The target was the head-to-tail stopper from Caudoviricetes.

Target sequence: MKQPTMYQHVKLDPAAAAEVGKANLAAEVWTVEFIRPTKQDVVLVNTADAREGKGHMRRLERVPFSALIPAE

Starting nanobody, numbered sequentially along the chain: QVQLVESGGGLVQAGGSLRLSCAASGRTSSIYIMGWFRQAPGKEREFVAVVWVASGYTDYAHSVKGRFTISRDNAKNTVYLQMNSLKPEDTAVYYCAVKVRLGGDRSYEYWGQGTQVTVSS

All structures and binding effects described here were predicted by computation, and none was measured.

The first mutant, p.Ser55Phe/p.Tyr57Trp, was predicted to impair binding. It put larger aromatic side chains into the nanobody's CDR2 loop. Neither it nor the starting design could be placed reliably on the target, so no contacts explained the decline.

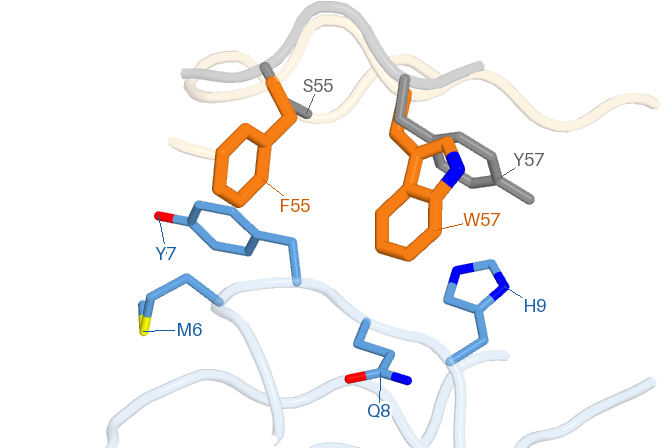
Overlay of p.Ser55Phe/p.Tyr57Trp near target Tyr7 and His9, with old side chains gray, new ones orange and target residues blue. The close-ups each come from a single predicted structure, whose polar contacts are dashed; only those that persist from model to model count as bonds in the text.

With p.Ser55Ile/p.Asp105Glu, predicted affinity also decreased from the start. A small polar residue in CDR2 became hydrophobic and an acid in CDR3 grew longer, but the binding orientation remained uncertain.

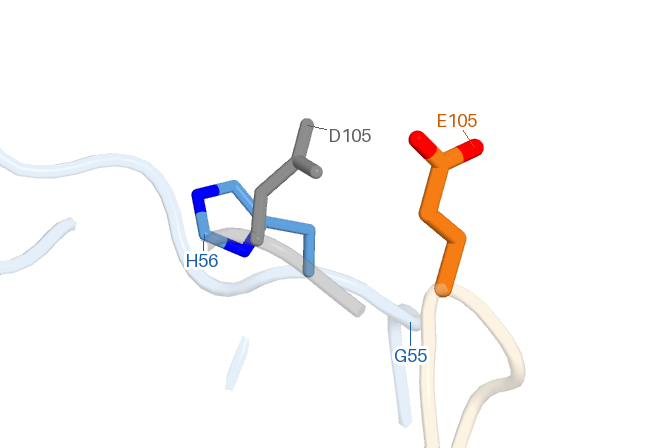
Overlay of p.Asp105Glu beside target Gly55 and His56.

The CDR2 pair p.Tyr57Lys/p.Asp59Tyr was computed to be unfavorable. Making this loop more positive produced no dependable model of the complex either, and the starting design stayed in place.

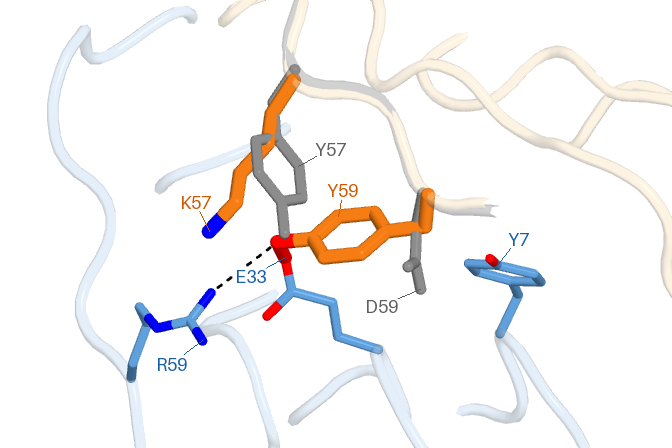
Overlay of p.Tyr57Lys/p.Asp59Tyr with target Tyr7, Glu33 and Arg59.

Next came p.Tyr32Lys/p.Glu109Gln, and predicted affinity increased greatly. The nanobody now took up a well-defined position, with Lys32 of CDR1 lying against target Tyr7, while Gln109 in CDR3 made no consistent contact. Lysine's long, flexible chain can rest along an aromatic ring, which may have helped, although the swaps were not tested separately. Both were carried forward.

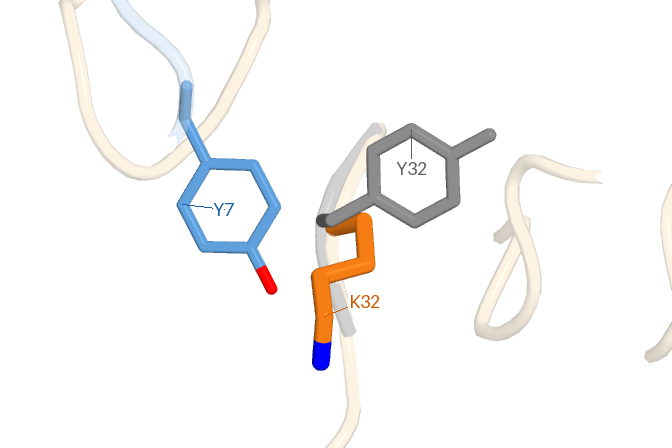
Overlay of p.Tyr32Lys next to target Tyr7.

On that background, p.Lys32Tyr/p.Trp52Tyr sharply reduced predicted binding. Trp52 in CDR2 had nestled among target His9, Thr31, Thr47 and Ala50, a surface that tyrosine's smaller ring might cover less well. The lysine beside target Tyr7 was removed too, so either swap could explain why the complex became uncertain again.

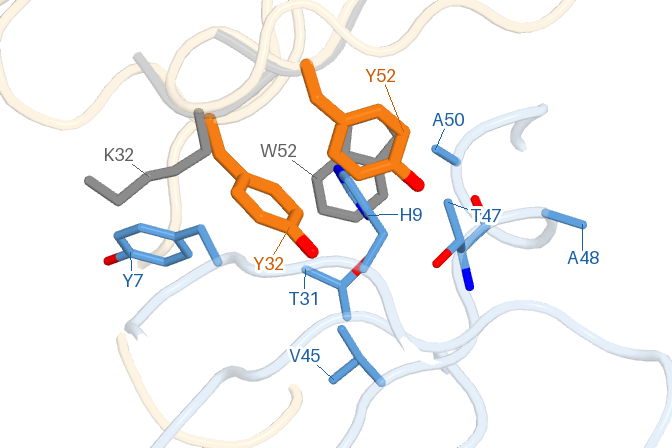
Overlay of p.Lys32Tyr/p.Trp52Tyr with target Tyr7, His9, Thr31, Thr47 and Ala50.

The mutant p.Tyr57Leu/p.Ser107Leu was predicted to improve binding and became the best design so far. In CDR2, Leu57 kept the tyrosine's contact with target His9 but gave up target Val29 and Thr47. In CDR3, Ser107 had only grazed target Glu52, whereas Leu107 lay against target Glu52, Lys54 and Met57 and formed a backbone-to-backbone hydrogen bond with target Gly55. The gain plausibly came from this closer CDR3 fit, though the pairing left that open.

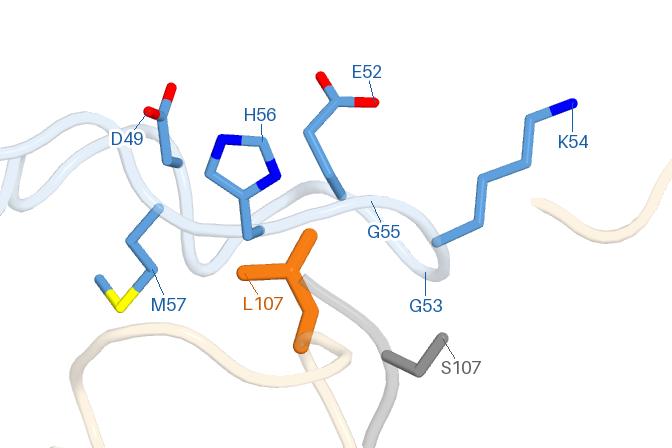
The p.Ser107Leu swap among target Glu52, Lys54, Gly55 and Met57.

For p.Ser55Tyr/p.Leu107Tyr, predicted affinity decreased steeply. Ser55 had been hydrogen-bonded to target His9, and Leu107 had fitted against the target loop running from Glu52 to Met57. With both replaced, no reliable arrangement emerged, perhaps because one or both sites lacked room for a ring.

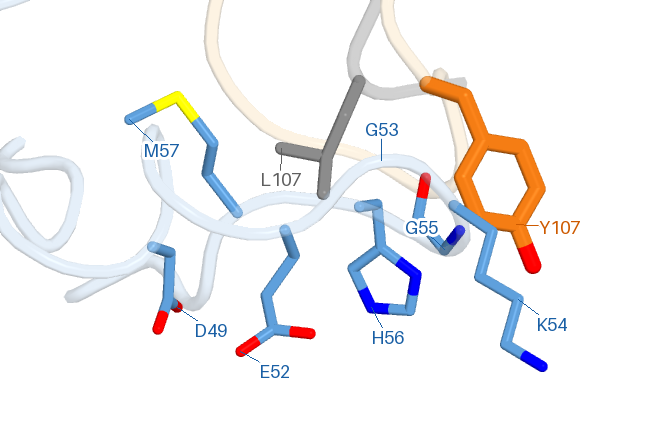
Overlay of p.Leu107Tyr against the target loop from Glu52 to Met57.

A single CDR3 swap, p.Lys99Asn, was computed to be favorable and was kept. Lys99 had leaned on target Met57, while Asn99 had no lasting contact with the target, so the contacts alone did not explain the gain. One possibility is that a shorter, neutral residue avoided the cost of partly burying a charge.

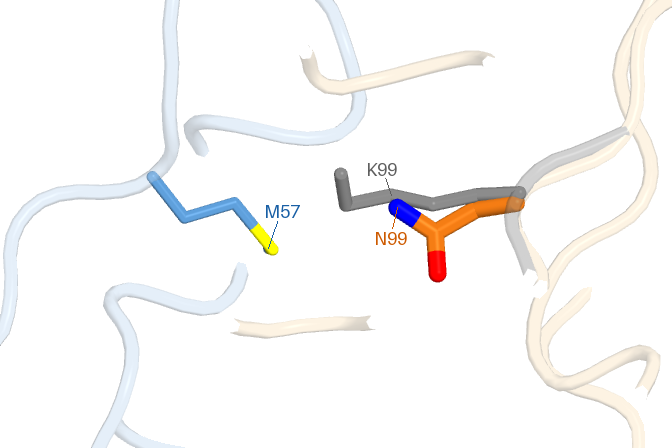
The p.Lys99Asn swap near target Met57.

Predicted binding was much reduced by p.Gly103Ile/p.Leu107Phe. Gly103 had only brushed target Glu33 and Arg59, and Ile103 pressed against both as well as target Val45. Phe107 kept the backbone bond to target Gly55 and reached target Ala50, but lost leucine's packing against target Glu52, Gly55 and His56. Elsewhere, binder Ile33 lost its packing against target Ala50, as did binder Ser55 against target His9. Extra bulk in CDR3 may have shifted the other loops.

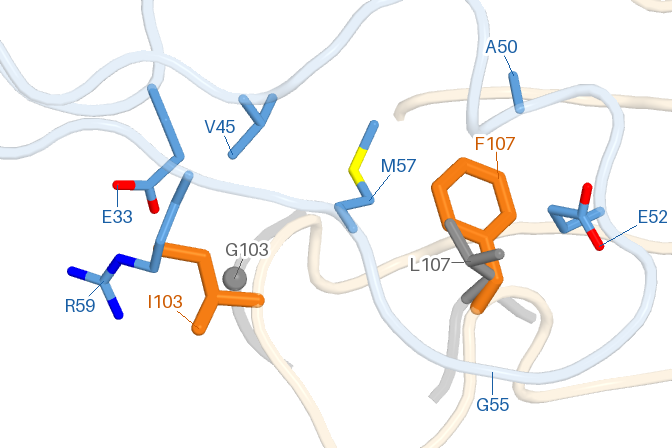
The p.Gly103Ile/p.Leu107Phe pair with target Glu33, Val45, Ala50, Met57 and Arg59.

On its own, p.Lys32Arg was computed to be strongly unfavorable. Arg32 formed a salt bridge with target Glu33 in place of lysine's contact with target Tyr7, and binder Leu102 came away from target Val45. Since the charge was unchanged, lysine's shape and placement seemed to matter more than gaining an ion pair.

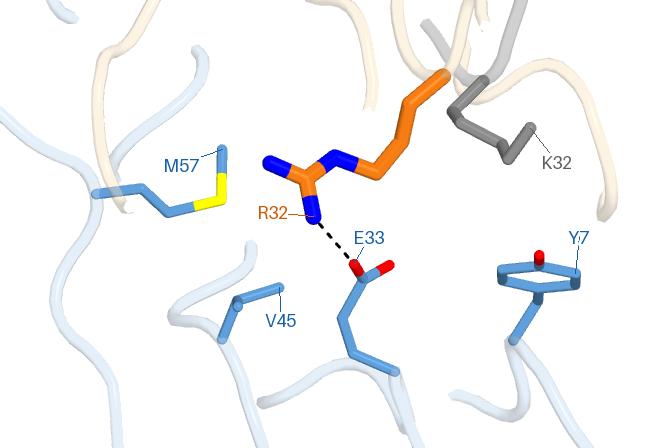
The p.Lys32Arg swap with target Tyr7, Glu33, Val45 and Met57.

The CDR3 mutant p.Leu102Arg/p.Gly103Asp was predicted to impair binding severely. Leu102 had covered target Tyr7, Glu33, Val45 and Met57. Arg102 engaged only target Glu33, including a salt bridge and a hydrogen bond to its backbone, and Asp103 found no stable partner. Binder Lys32 also left target Tyr7, and binder Phe37 and Leu107 left target Glu52, although Leu107 gained target Ala50. The new polar bonds apparently could not repay the lost packing.

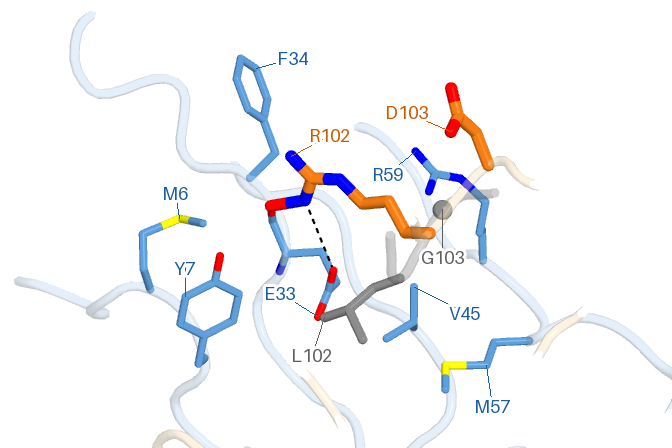
The p.Leu102Arg/p.Gly103Asp pair near target Tyr7, Glu33, Val45 and Met57.

With p.Lys32Tyr/p.Leu57Tyr, which restored two original residues, predicted affinity decreased markedly. Tyr32 only skimmed target Glu33 and Met57 instead of resting on target Tyr7, while Tyr57 kept target His9 and added target Thr47. New contacts appeared elsewhere, including a hydrogen bond from binder Arg101 to target Tyr7. However, binder Leu102 lost target Tyr7 and Glu33, and binder Ser55 no longer lay against target His9. This was consistent with a preference for lysine at position 32, without isolating it.

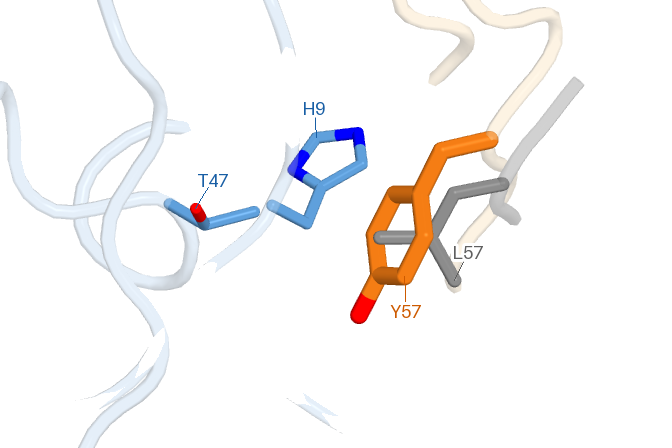
The p.Leu57Tyr swap beside target His9 and Thr47.

Predicted binding was improved by p.Arg106Glu/p.Leu107Val, making this the best design so far. Arg106 had made only glancing contact with target Gly55, whereas Glu106 hydrogen-bonded to that residue's backbone. Val107 covered less of the target than leucine had, but retained its own backbone bond to target Gly55 and its packing against target His56 and Met57. Glycine leaves its backbone accessible, and bonding to it may have outweighed the smaller footprint.

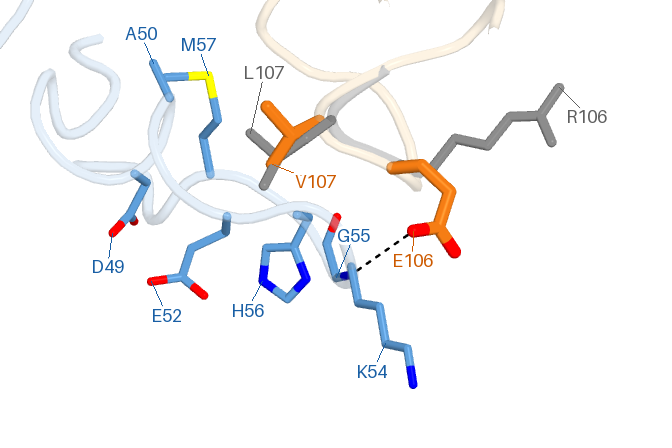
The p.Arg106Glu/p.Leu107Val pair along target Gly55, His56 and Met57.

Built on that design, p.Asn99Asp/p.Gly104Ser was computed to be unfavorable. Asp99 lacked asparagine's faint contact with target Met57, and position 104 exchanged a light touch on target His56 for one on target Arg59. Binder Val107 shifted from target His56 to Lys54. These small changes offered no clear cause, though the added charge or the loss of glycine's flexibility could have contributed.

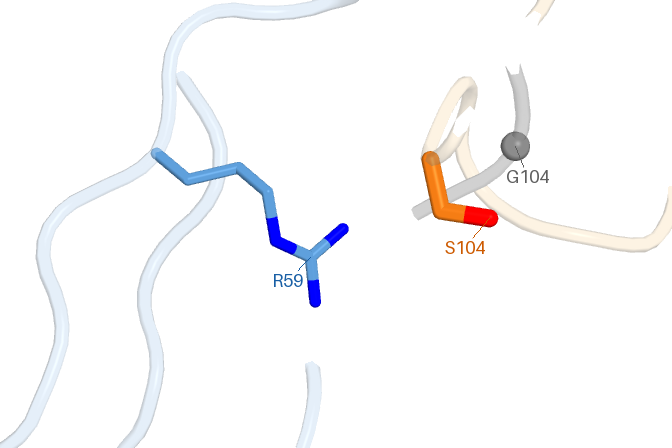
The p.Gly104Ser swap near target Arg59.

The swap p.Tyr108Lys in CDR3 was predicted to impair binding greatly. Tyr108 had rested on Ala50 in the target's helix and hydrogen-bonded to its backbone. With lysine there, the nanobody could no longer be positioned with confidence, suggesting that a rigid ring with a polar tip was an important anchor.

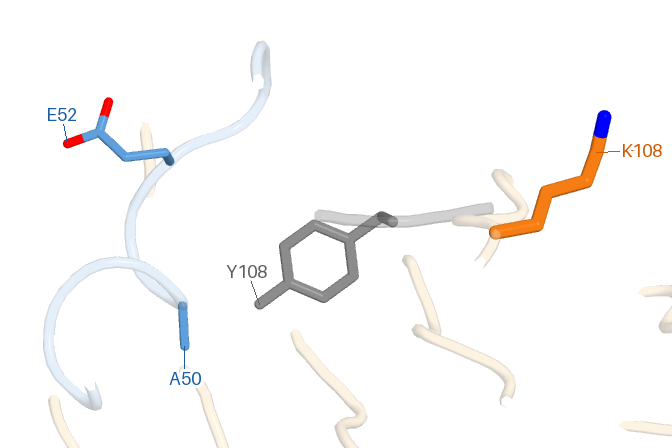
Overlay of p.Tyr108Lys with target Ala50 and Glu52.

For p.Leu102Ala, predicted affinity decreased by a large margin. Alanine still touched target Glu33 and Val45 but fell short of target Tyr7, and new packing between binder Asp59 and target Arg51 did not compensate. Together with the earlier arginine mutant, this pointed to a need for a sizeable hydrophobic side chain here.

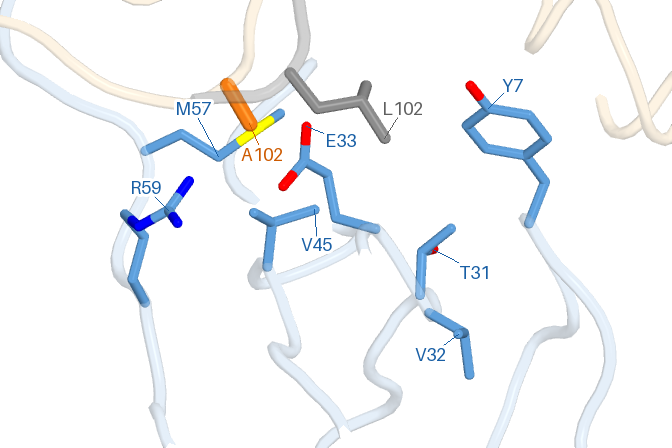
The p.Leu102Ala swap among target Tyr7, Glu33 and Val45.

The best design overall was p.Tyr32Lys/p.Tyr57Leu/p.Lys99Asn/p.Arg106Glu/p.Ser107Val/p.Glu109Gln, with a confidently modelled interface and predicted binding greatly improved over the start.

Final sequence: QVQLVESGGGLVQAGGSLRLSCAASGRTSSIKIMGWFRQAPGKEREFVAVVWVASGLTDYAHSVKGRFTISRDNAKNTVYLQMNSLKPEDTAVYYCAVNVRLGGDEVYQYWGQGTQVTVSS

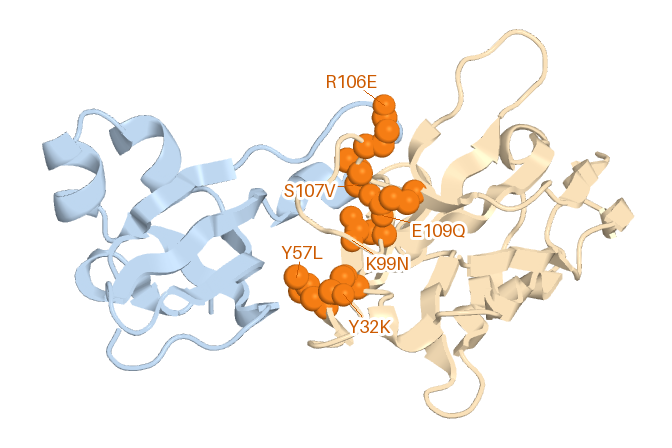
The final complex, with the target pale blue, the binder pale orange and side chains that differ from the start as orange spheres.

Taken together, the predictions favored a binder that held both the target's strands and its neighboring helix and loop. Around target Tyr7, they preferred lysine at binder position 32 and leucine at 102, each supported by a single swap. Target His9 was met by the binder's broad Trp52, small hydrogen-bonding Ser55 and aliphatic Leu57, though these positions were only changed in pairs.

At the helix and loop, the models favored aromatic Tyr108 on target Ala50, Glu106 and a compact Val107 bonded to the backbone of target Gly55, and neutral Asn99 near target Met57. Binder Asp59 added a salt bridge to target Arg51, while framework residues Phe37, Phe47 and Trp111 covered target Arg51 through Gly53. The predictions argued against trimming Leu102 or trading packing on target Tyr7 for a salt bridge to target Glu33. On the weaker evidence of paired swaps, they also disfavored bulky residues at binder position 55, aromatic ones at 107, and replacing the glycines at 103 and 104.